Side-chain swaps in a minibinder against SsgB

SsgB is a sporulation-specific cell division protein from actinomycetes. The site addressed here was a set of strands bearing aromatic and aliphatic side chains, bordered by loops rich in histidine, proline and arginine.

Target sequence: MARSHNEPDRDVRSSEQDCADLSLRMWRHVSHYETLPIQARFSYDHAQPLEVRVEFFNDVGGAVTWVLSRDLLVTGLHRPSGDGDIRIWPPCRHHGGDSLWMFLQGRTDVALLEGRVDPLRAWLDETLRSVPFGTEGLSMDWDEAFAHVLAQGDR

Starting 65-residue binder: SVIEAAIDPQIYWAIDQGLIEDEEDAEIVRKVLADLFGGTEEGKRAAQKLIEKRPQLRELFQPFL

Backbone model:
Amino acid sequence: MARSHNEPDRDVRSSEQDCADLSLRMWRHVSHYETLPIQARFSYDHAQPLEVRVEFFNDVGGAVTWVLSRDLLVTGLHRPSGDGDIRIWPPCRHHGGDSLWMFLQGRTDVALLEGRVDPLRAWLDETLRSVPFGTEGLSMDWDEAFAHVLAQGDR
Amino acid sequence: SVIEAAIDPQIYWAIDQGLIEDEEDAEIVRKVLADLFGGTEEGKRAAQKLIEKRPQLRELFQPFL
């Protein structure tokens, strides 16, 4: 190859403007001794930049959706975080240093979930490159965001 | 119970960080965490008292307070 301009396909940035969804295999702990696999899908919508949506799929065709604070998820990579019904813990050496933990408290049920931290960290980093902390207000309609928060709080 | 299983990774993380130094302290922290999962004011008071003696534990209990 005599030309100085290189292989453009390897250097071409993705044409995608939004973050792709993360599909992550997780484990639901139903006791100290019993775990069940569960598939999770994380998504990030620039119009609702403070939130991460997670769908949890089980083997019997059910799906449950949770809306999590992005900030609480990112904090939970490094130290215990949480608010109300959601608690997140970073990896520990006893579990190999690989797992992030989530405790989700619903109205009638609780879920303790374990998942590999590296894919989630990489995906959250992608969302932060797209909408950095401190810039979220530039991408959302504050009137709609406020109405959305009030609707969730009316439960 | 699932709450006991949830407490384990919190205790192990705290040990990794040097926030819990021995088995007796670990058992005290387990009891406080169990009460905090119960959502009681007793649990919150116990956590705050323990933080007064060991300020480094605030990081562990903060999500419940």
């Amino acid at each position: 190859m005599a030309r100085s301009h290189n292989e453009p396909d390897r250097d071409v940035r993705s044409s995608e403007q939004d973050c792709a969804d993360l599909s992550l295999r997780m484990w639901r702990h139903v006791s100290h001794y019993e775990t069940l696999p569960i598939q999770a899908r994380f998504s990030y919508d620039h119009a609702q930049p403070l939130e991460v949506r997670v769908e949890f799929f089980n083997d019997v065709g059910g799906a449950v959706t949770w809306v999590l604070s992005r900030d609480l998820l990112v904090t939970g990579l490094h130290r215990p975080s949480g608010d109300g019904d959601i608690r997140i813990w970073p990896p520990c050496r006893h579990h190999g240093g690989d797992s992030l933990w989530m405790f989700l408290q619903g109205r009638t049920d609780v879920a303790l979930l374990e998942g590999r931290v590296d894919p989630l960290r990489a995906w959250l980093d992608e969302t932060l490159r797209s909408v950095p902390f401190g810039t979220e207000g530039l991408s959302m309609d504050w009137d709609e965001a406020f109405a959305h928060v009030l609707a969730q709080g009316d439960r | 119970s699932v709450i006991e299983a949830a407490i384990d990774p919190q205790i192990y993380w705290a040990i990794d960080q040097g926030l819990i130094e021995d088995e007796e302290d670990a058992e005290i922290v387990r009891k406080v965490l169990a009460d905090l999962f119960g959502g009681t004011e007793e649990g919150k008071r116990a956590a705050q008292k323990l933080i007064e003696k060991r300020p480094q534990l605030r990081e562990l209990f903060q999500p419940f307070l």

The binder initially laid helix 1 across target Trp89, Trp101 and Phe103, with support from helices 2 and 4. All structures and binding outcomes here were computed, not measured. Each mutant was built on, and compared with, the best design so far, called the incumbent. Swapped residues are always the binder's, and their contact partners are the target's.

1. E4S/D16W/F37A. Glu4 had grazed target His32, Asp16 had hydrogen-bonded to the backbone of Arg93, and Phe37 had rested against Trp89 and Phe103. The mutant was expected to be a far weaker binder. It could not be placed reliably on the target, so no new contacts could be read. Losing the Asp16 bond and the Phe37 packing together may have been too costly.

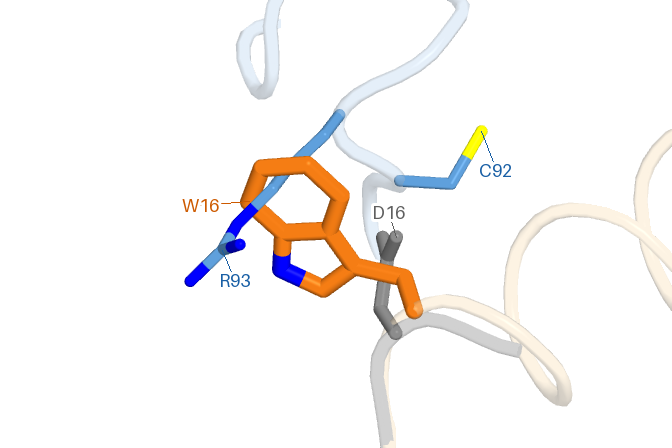
D16W near target Cys92 and Arg93, with the mutant laid onto the earlier design's pose, the old side chain gray, the new one orange and target residues blue. Here and below, any dashes link polar atoms that lie close in one sampled model; some don't hold up in repeat predictions, and the text doesn't count them.

2. A6L/Q10I. In helix 1, Ala6 had sat against target Trp89, Phe103 and Leu112, while Gln10 had hydrogen-bonded to Trp89. The prediction was for a much weaker binder. Leu6 additionally reached Trp101, Ile10 touched Trp89 without the bond, and contacts with target His32 and Arg79 disappeared. Extra bulk on this face probably shifted the helix.

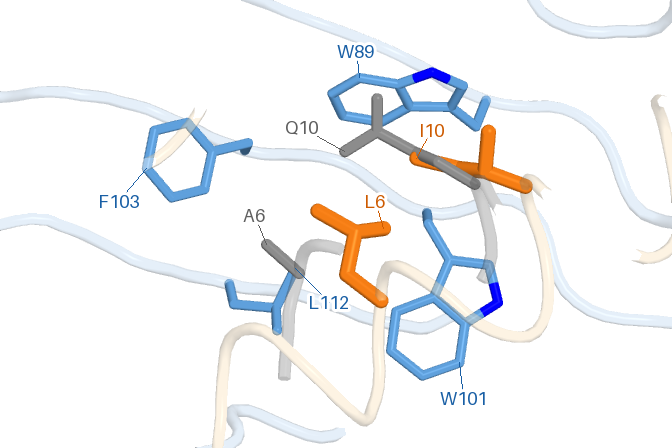
A6L/Q10I with target Trp89, Trp101, Phe103 and Leu112.

3. W13Y/F37A. Trp13 had covered target Arg79, Pro80 and Pro90, and Phe37 had met Trp89 and Phe103. This pair was expected to make a far weaker binder. Tyr13 kept only the prolines, and Ala37 merely brushed Gln105. Reduced surface coverage was a plausible cause, though neither swap was tested alone.

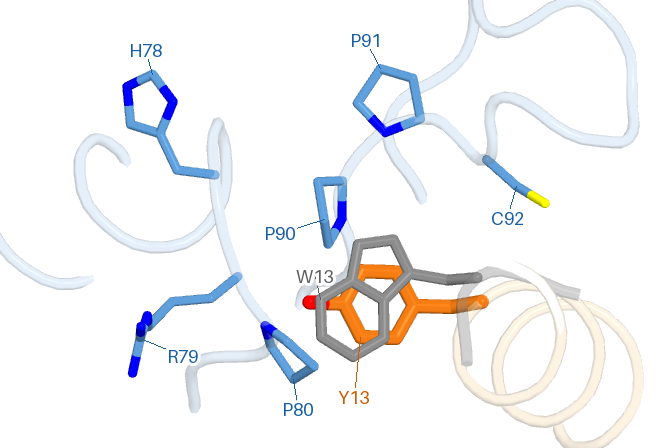
W13Y beside target Arg79, Pro80 and Pro90.

4. P9G/Y12L. Pro9 had leaned on target Trp101, and Tyr12 on Cys92, His94 and His95. A weaker binder was predicted. Gly9 hardly reached Trp89, and Leu12 retained only His95. Both swaps removed packing surface, and glycine may also have loosened the helix.

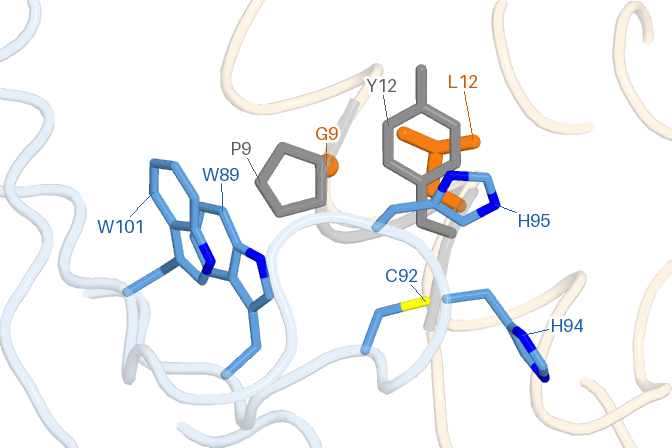
P9G/Y12L with target Trp89, Cys92, His94, His95 and Trp101.

5. Q10A. Gln10 had both touched and hydrogen-bonded to target Trp89. The mutant was expected to be a stronger binder and became the incumbent. Ala10 still met Trp89, and new backbone hydrogen bonds joined binder Glu4 to target His32 and binder Pro63 to target Arg87. A small, helix-favoring residue apparently seated the binder well enough to outweigh the lost bond.

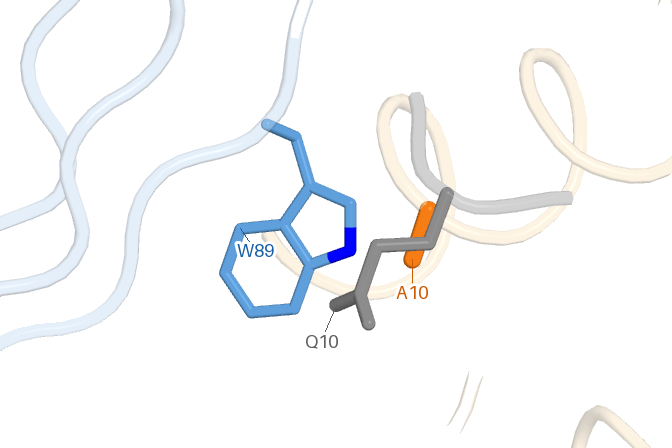
Q10A next to target Trp89.

6. D8A/E59K. Asp8 had hydrogen-bonded to target His32, while Glu59 had skimmed Arg79 and Pro80. Predicted binding weakened. Ala8 had no lasting partner, Lys59 only grazed Pro80, and binder Glu4 and Ala5 also let go of target His32. The cause could have been that loosened edge, or a positive charge placed near Arg79.

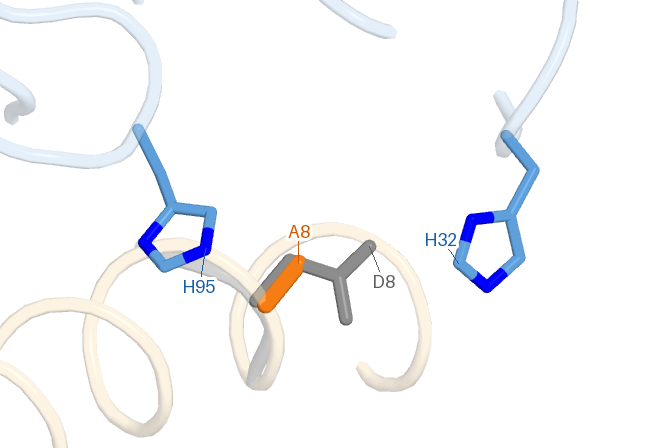
D8A with target His32 and His95.

7. S1K/P9A. Ser1 had lightly touched target Val30 and Ser31, and Pro9 had rested on Trp101. The result was expected to be a much weaker binder. Lys1 lay against Ser31 and Ala9 still met Trp101, although binder Glu4 lost its bond to His32 and binder Pro63 left Trp89. These modest changes did not explain so large a drop.

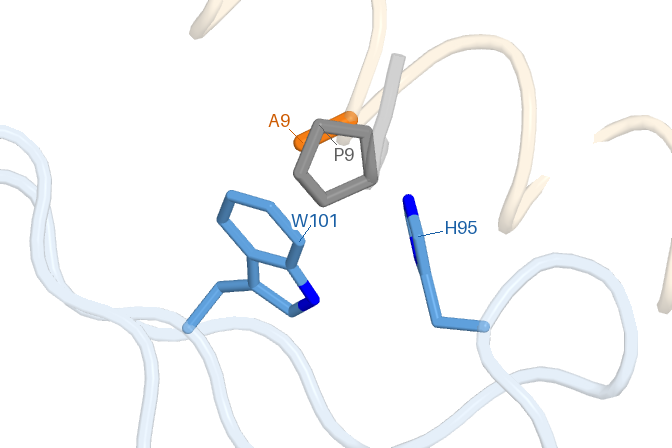
P9A near target His95 and Trp101.

8. A5M/P9V. Ala5 had contacted target Ser31 and His32, and Pro9 had contacted Trp101. A stronger binder was expected, and both swaps were carried forward. Met5 extended to His29, while Val9 touched both Trp89 and Trp101. Added nonpolar packing seemed to outweigh the hydrogen bonds lost at His32, and replacing proline may have steadied the helix. The credit could not be divided between the swaps.

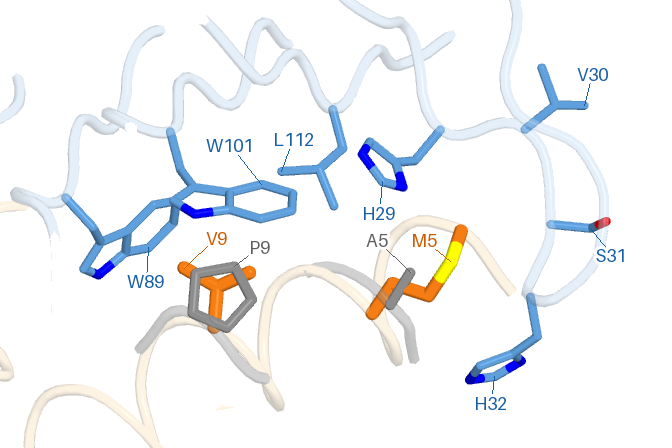
A5M/P9V with target His29, Ser31, His32, Trp89 and Trp101.

9. I15E/G38E. Neither Ile15 in helix 1 nor Gly38 in helix 2 had a persistent target partner. Expected binding was about unchanged, so the incumbent stayed. Neither glutamate engaged the target, which probably explained why the added charge was tolerated.

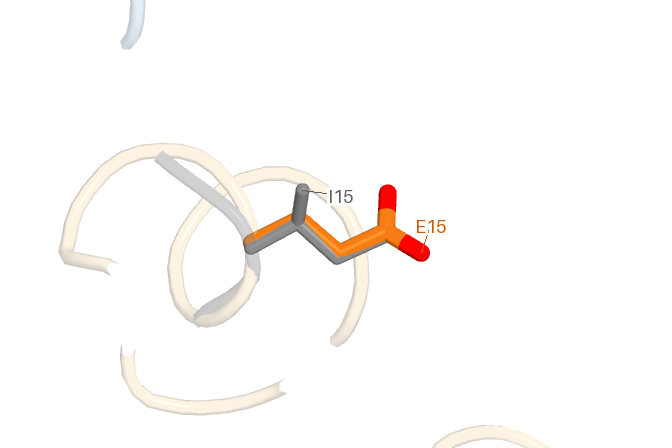
I15E, with no target residue close enough to be drawn.

10. D8E. By this stage Asp8 only brushed target His32. The mutant was expected to be neither stronger nor weaker as a binder, and was not kept. Glu8 made no stable contact, suggesting that this position now contributed little.

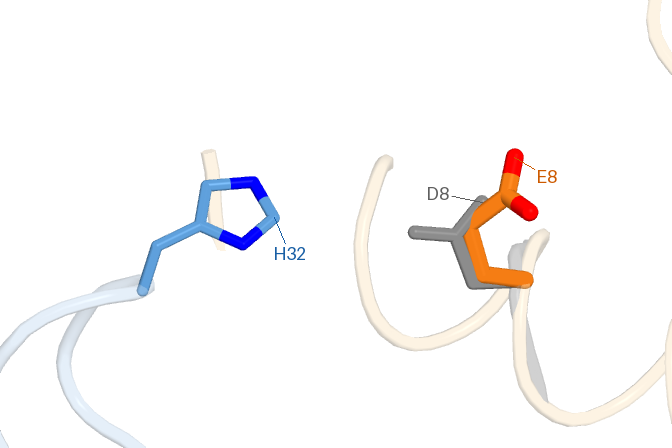
D8E beside target His32.

11. I28T/F37D/L60V. Phe37 in helix 2 had lain against target Trp89 and Phe103, whereas Ile28 and Leu60 had no regular partners. This mutant was expected to be a stronger binder and took over as incumbent. Asp37 formed a salt bridge with Arg87, while Thr28 and Val60 stayed off the target. Binder Ile15 also reached His94, and binder Gln62 bonded to the Gly82 backbone. The charge pair was the likeliest contributor, though it was never isolated. Unlike the earlier alanine, aspartate offered a new interaction in exchange for the ring.

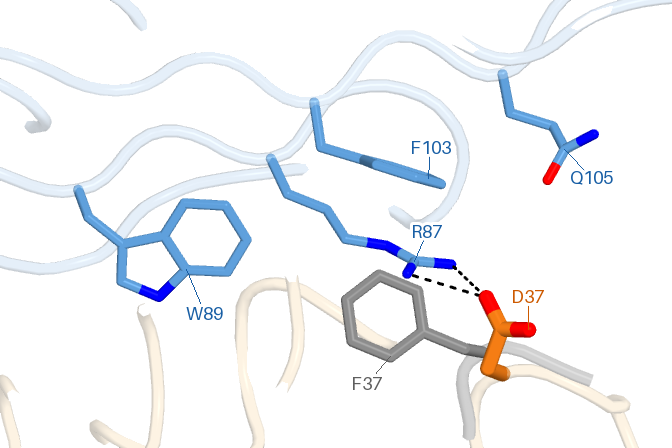
F37D among target Arg87, Trp89, Phe103 and Gln105.

12. V9L/A10L. Val9 had touched target Trp89 and Trp101, and Ala10 had touched Trp89. The leucines were expected to give a weaker binder. Leu9 added His95 and Leu112, and Leu10 added Pro80, but the backbone hydrogen bond between binder Pro63 and target Gly84 vanished. The larger side chains may have pushed helix 4 out of position.

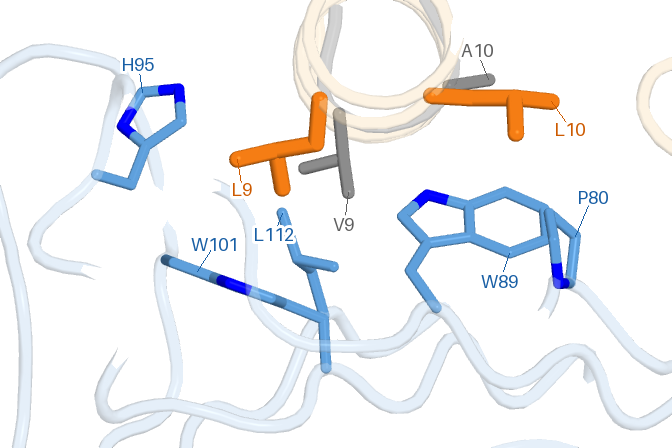
V9L/A10L with target Pro80, Trp89, His95, Trp101 and Leu112.

13. I3V/M5L/F61L. Ile3 had met target Phe103, Met5 had spanned His29, Ser31 and His32, and Phe61 had no consistent partner. Predicted binding stayed roughly level, leaving the incumbent in place. Val3 and Leu5 kept the same partners and Leu61 gained none, so similar nonpolar side chains seemed to serve equally well.

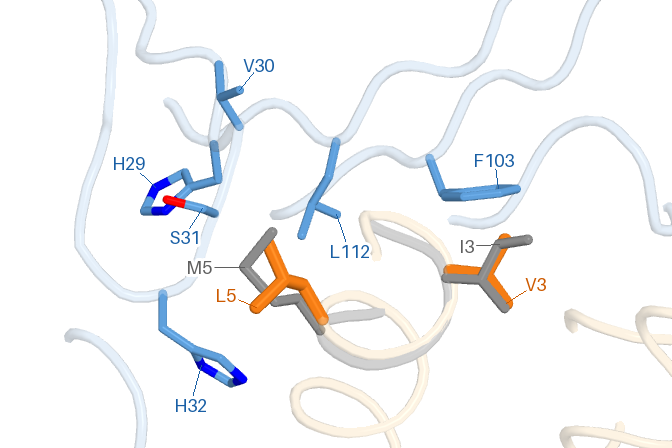
I3V/M5L with target His29, Ser31, His32 and Phe103.

14. M5I/D16A/F64T. Met5 had lain along target His29, Ser31 and His32, and Phe64 against Arg87 and Trp89. Asp16 had formed a salt bridge with Arg93 and hydrogen bonds to its backbone and to His94. The expectation was a weaker binder. Ile5 traded His29 for Leu112, and Thr64 lost Trp89. Ala16 still had a backbone hydrogen bond with Arg93, but no salt bridge or His94 bond. Any of these losses could have been responsible.

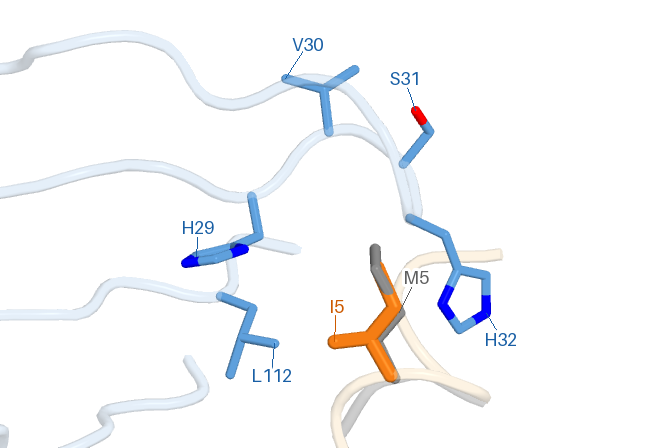
M5I near target His29, Ser31, His32 and Leu112.

15. I11V. Ile11 in helix 1 had made no sustained target contact. A binder of similar strength was predicted, and the incumbent remained. Val11 also stayed clear of the target, so the missing carbon presumably mattered little.

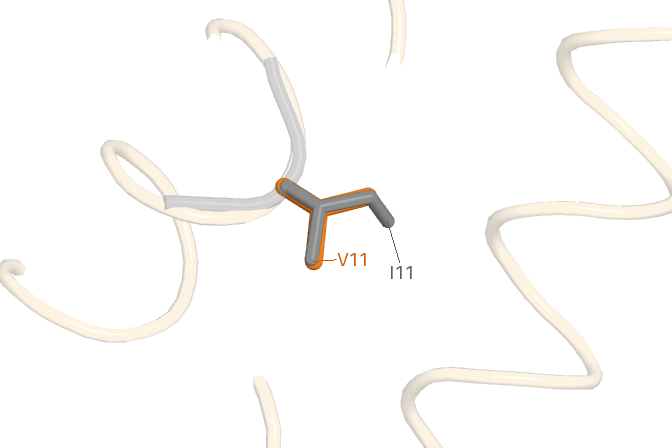
I11V, with no target residue within drawing range.

16. F64Y. Phe64 in helix 4 had rested on target Arg87 and Trp89. The mutant was expected to bind about as strongly, and was not adopted. Tyr64 preserved both contacts, suggesting that the ring did the work. A new salt bridge from binder Glu59 to target Arg79 came with no net gain.

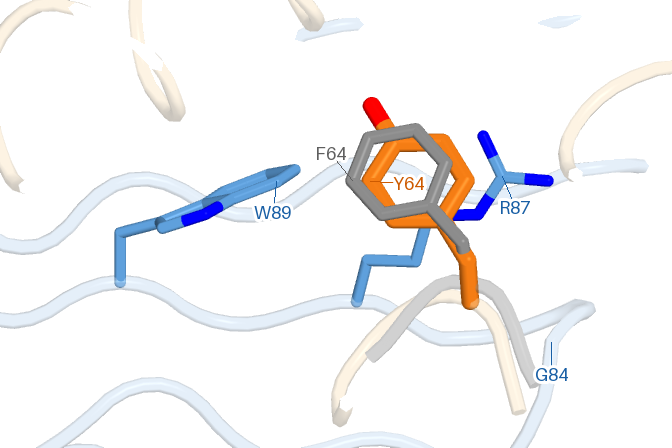
F64Y with target Gly84, Arg87 and Trp89.

17. V9F. Val9 had nestled against target Trp89 and Trp101. This single swap was expected to produce a far weaker binder. Phe9 also reached His95 and Leu112, but binder Val2 lost Ala111 and binder Ile15 lost His94. Losses at both ends of helix 1 suggested that the ring had wedged it out of position.

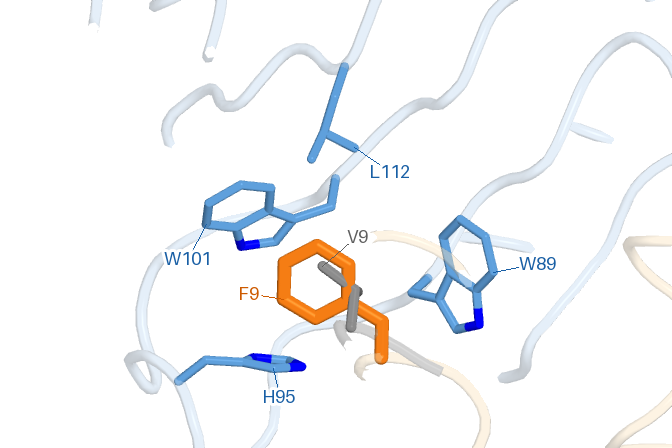
V9F among target Trp89, His95, Trp101 and Leu112.

The best design was mutant 11, which carried A5M/P9V/Q10A/I28T/F37D/L60V. It was expected to be a far stronger binder than the starting design, and its interface was modelled with confidence.

Final sequence: SVIEMAIDVAIYWAIDQGLIEDEEDAETVRKVLADLDGGTEEGKRAAQKLIEKRPQLREVFQPFL

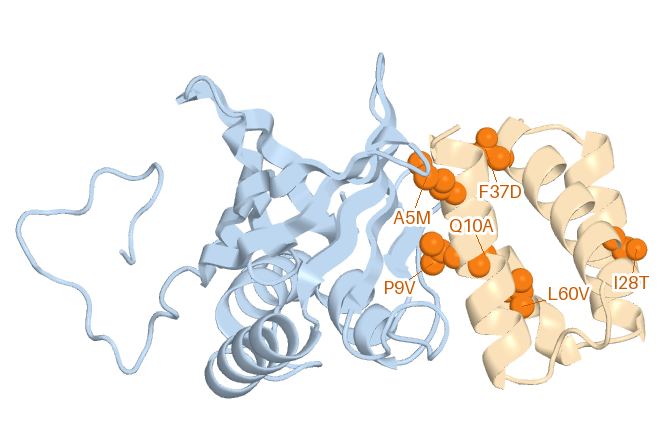
The whole final complex, with the target pale blue, the binder pale orange and side chains that differ from the start as orange spheres.

The predictions favored a closely fitted helix 1, with small side chains facing target Trp89, Trp101 and Phe103: alanine at binder positions 6 and 10, and valine at 9. Around that center, binder Val2 and Ile3 covered target Phe103, and methionine or leucine at 5 reached target His29. Binder Tyr12 and Trp13 laid broad rings on the target's loop histidines and prolines.

At the edges, the favored design paired binder Asp16 with target Arg93 and binder Asp37 with target Arg87. Helix 4 contributed Pro63 against the target's Pro80 loop, plus an aromatic ring at 64, where phenylalanine and tyrosine were about equivalent.

The clearest thing to avoid was a bulky ring at position 9. Other warnings came from combined swaps and were less certain: enlarging 6 or 10, putting glycine, alanine or leucine at 9, shrinking 12, 13 or 64, replacing Asp16, or leaving alanine at 37. At the center of this site, side chains that touched more target residues often came with weaker predicted binding, so fit appeared to matter more than reach.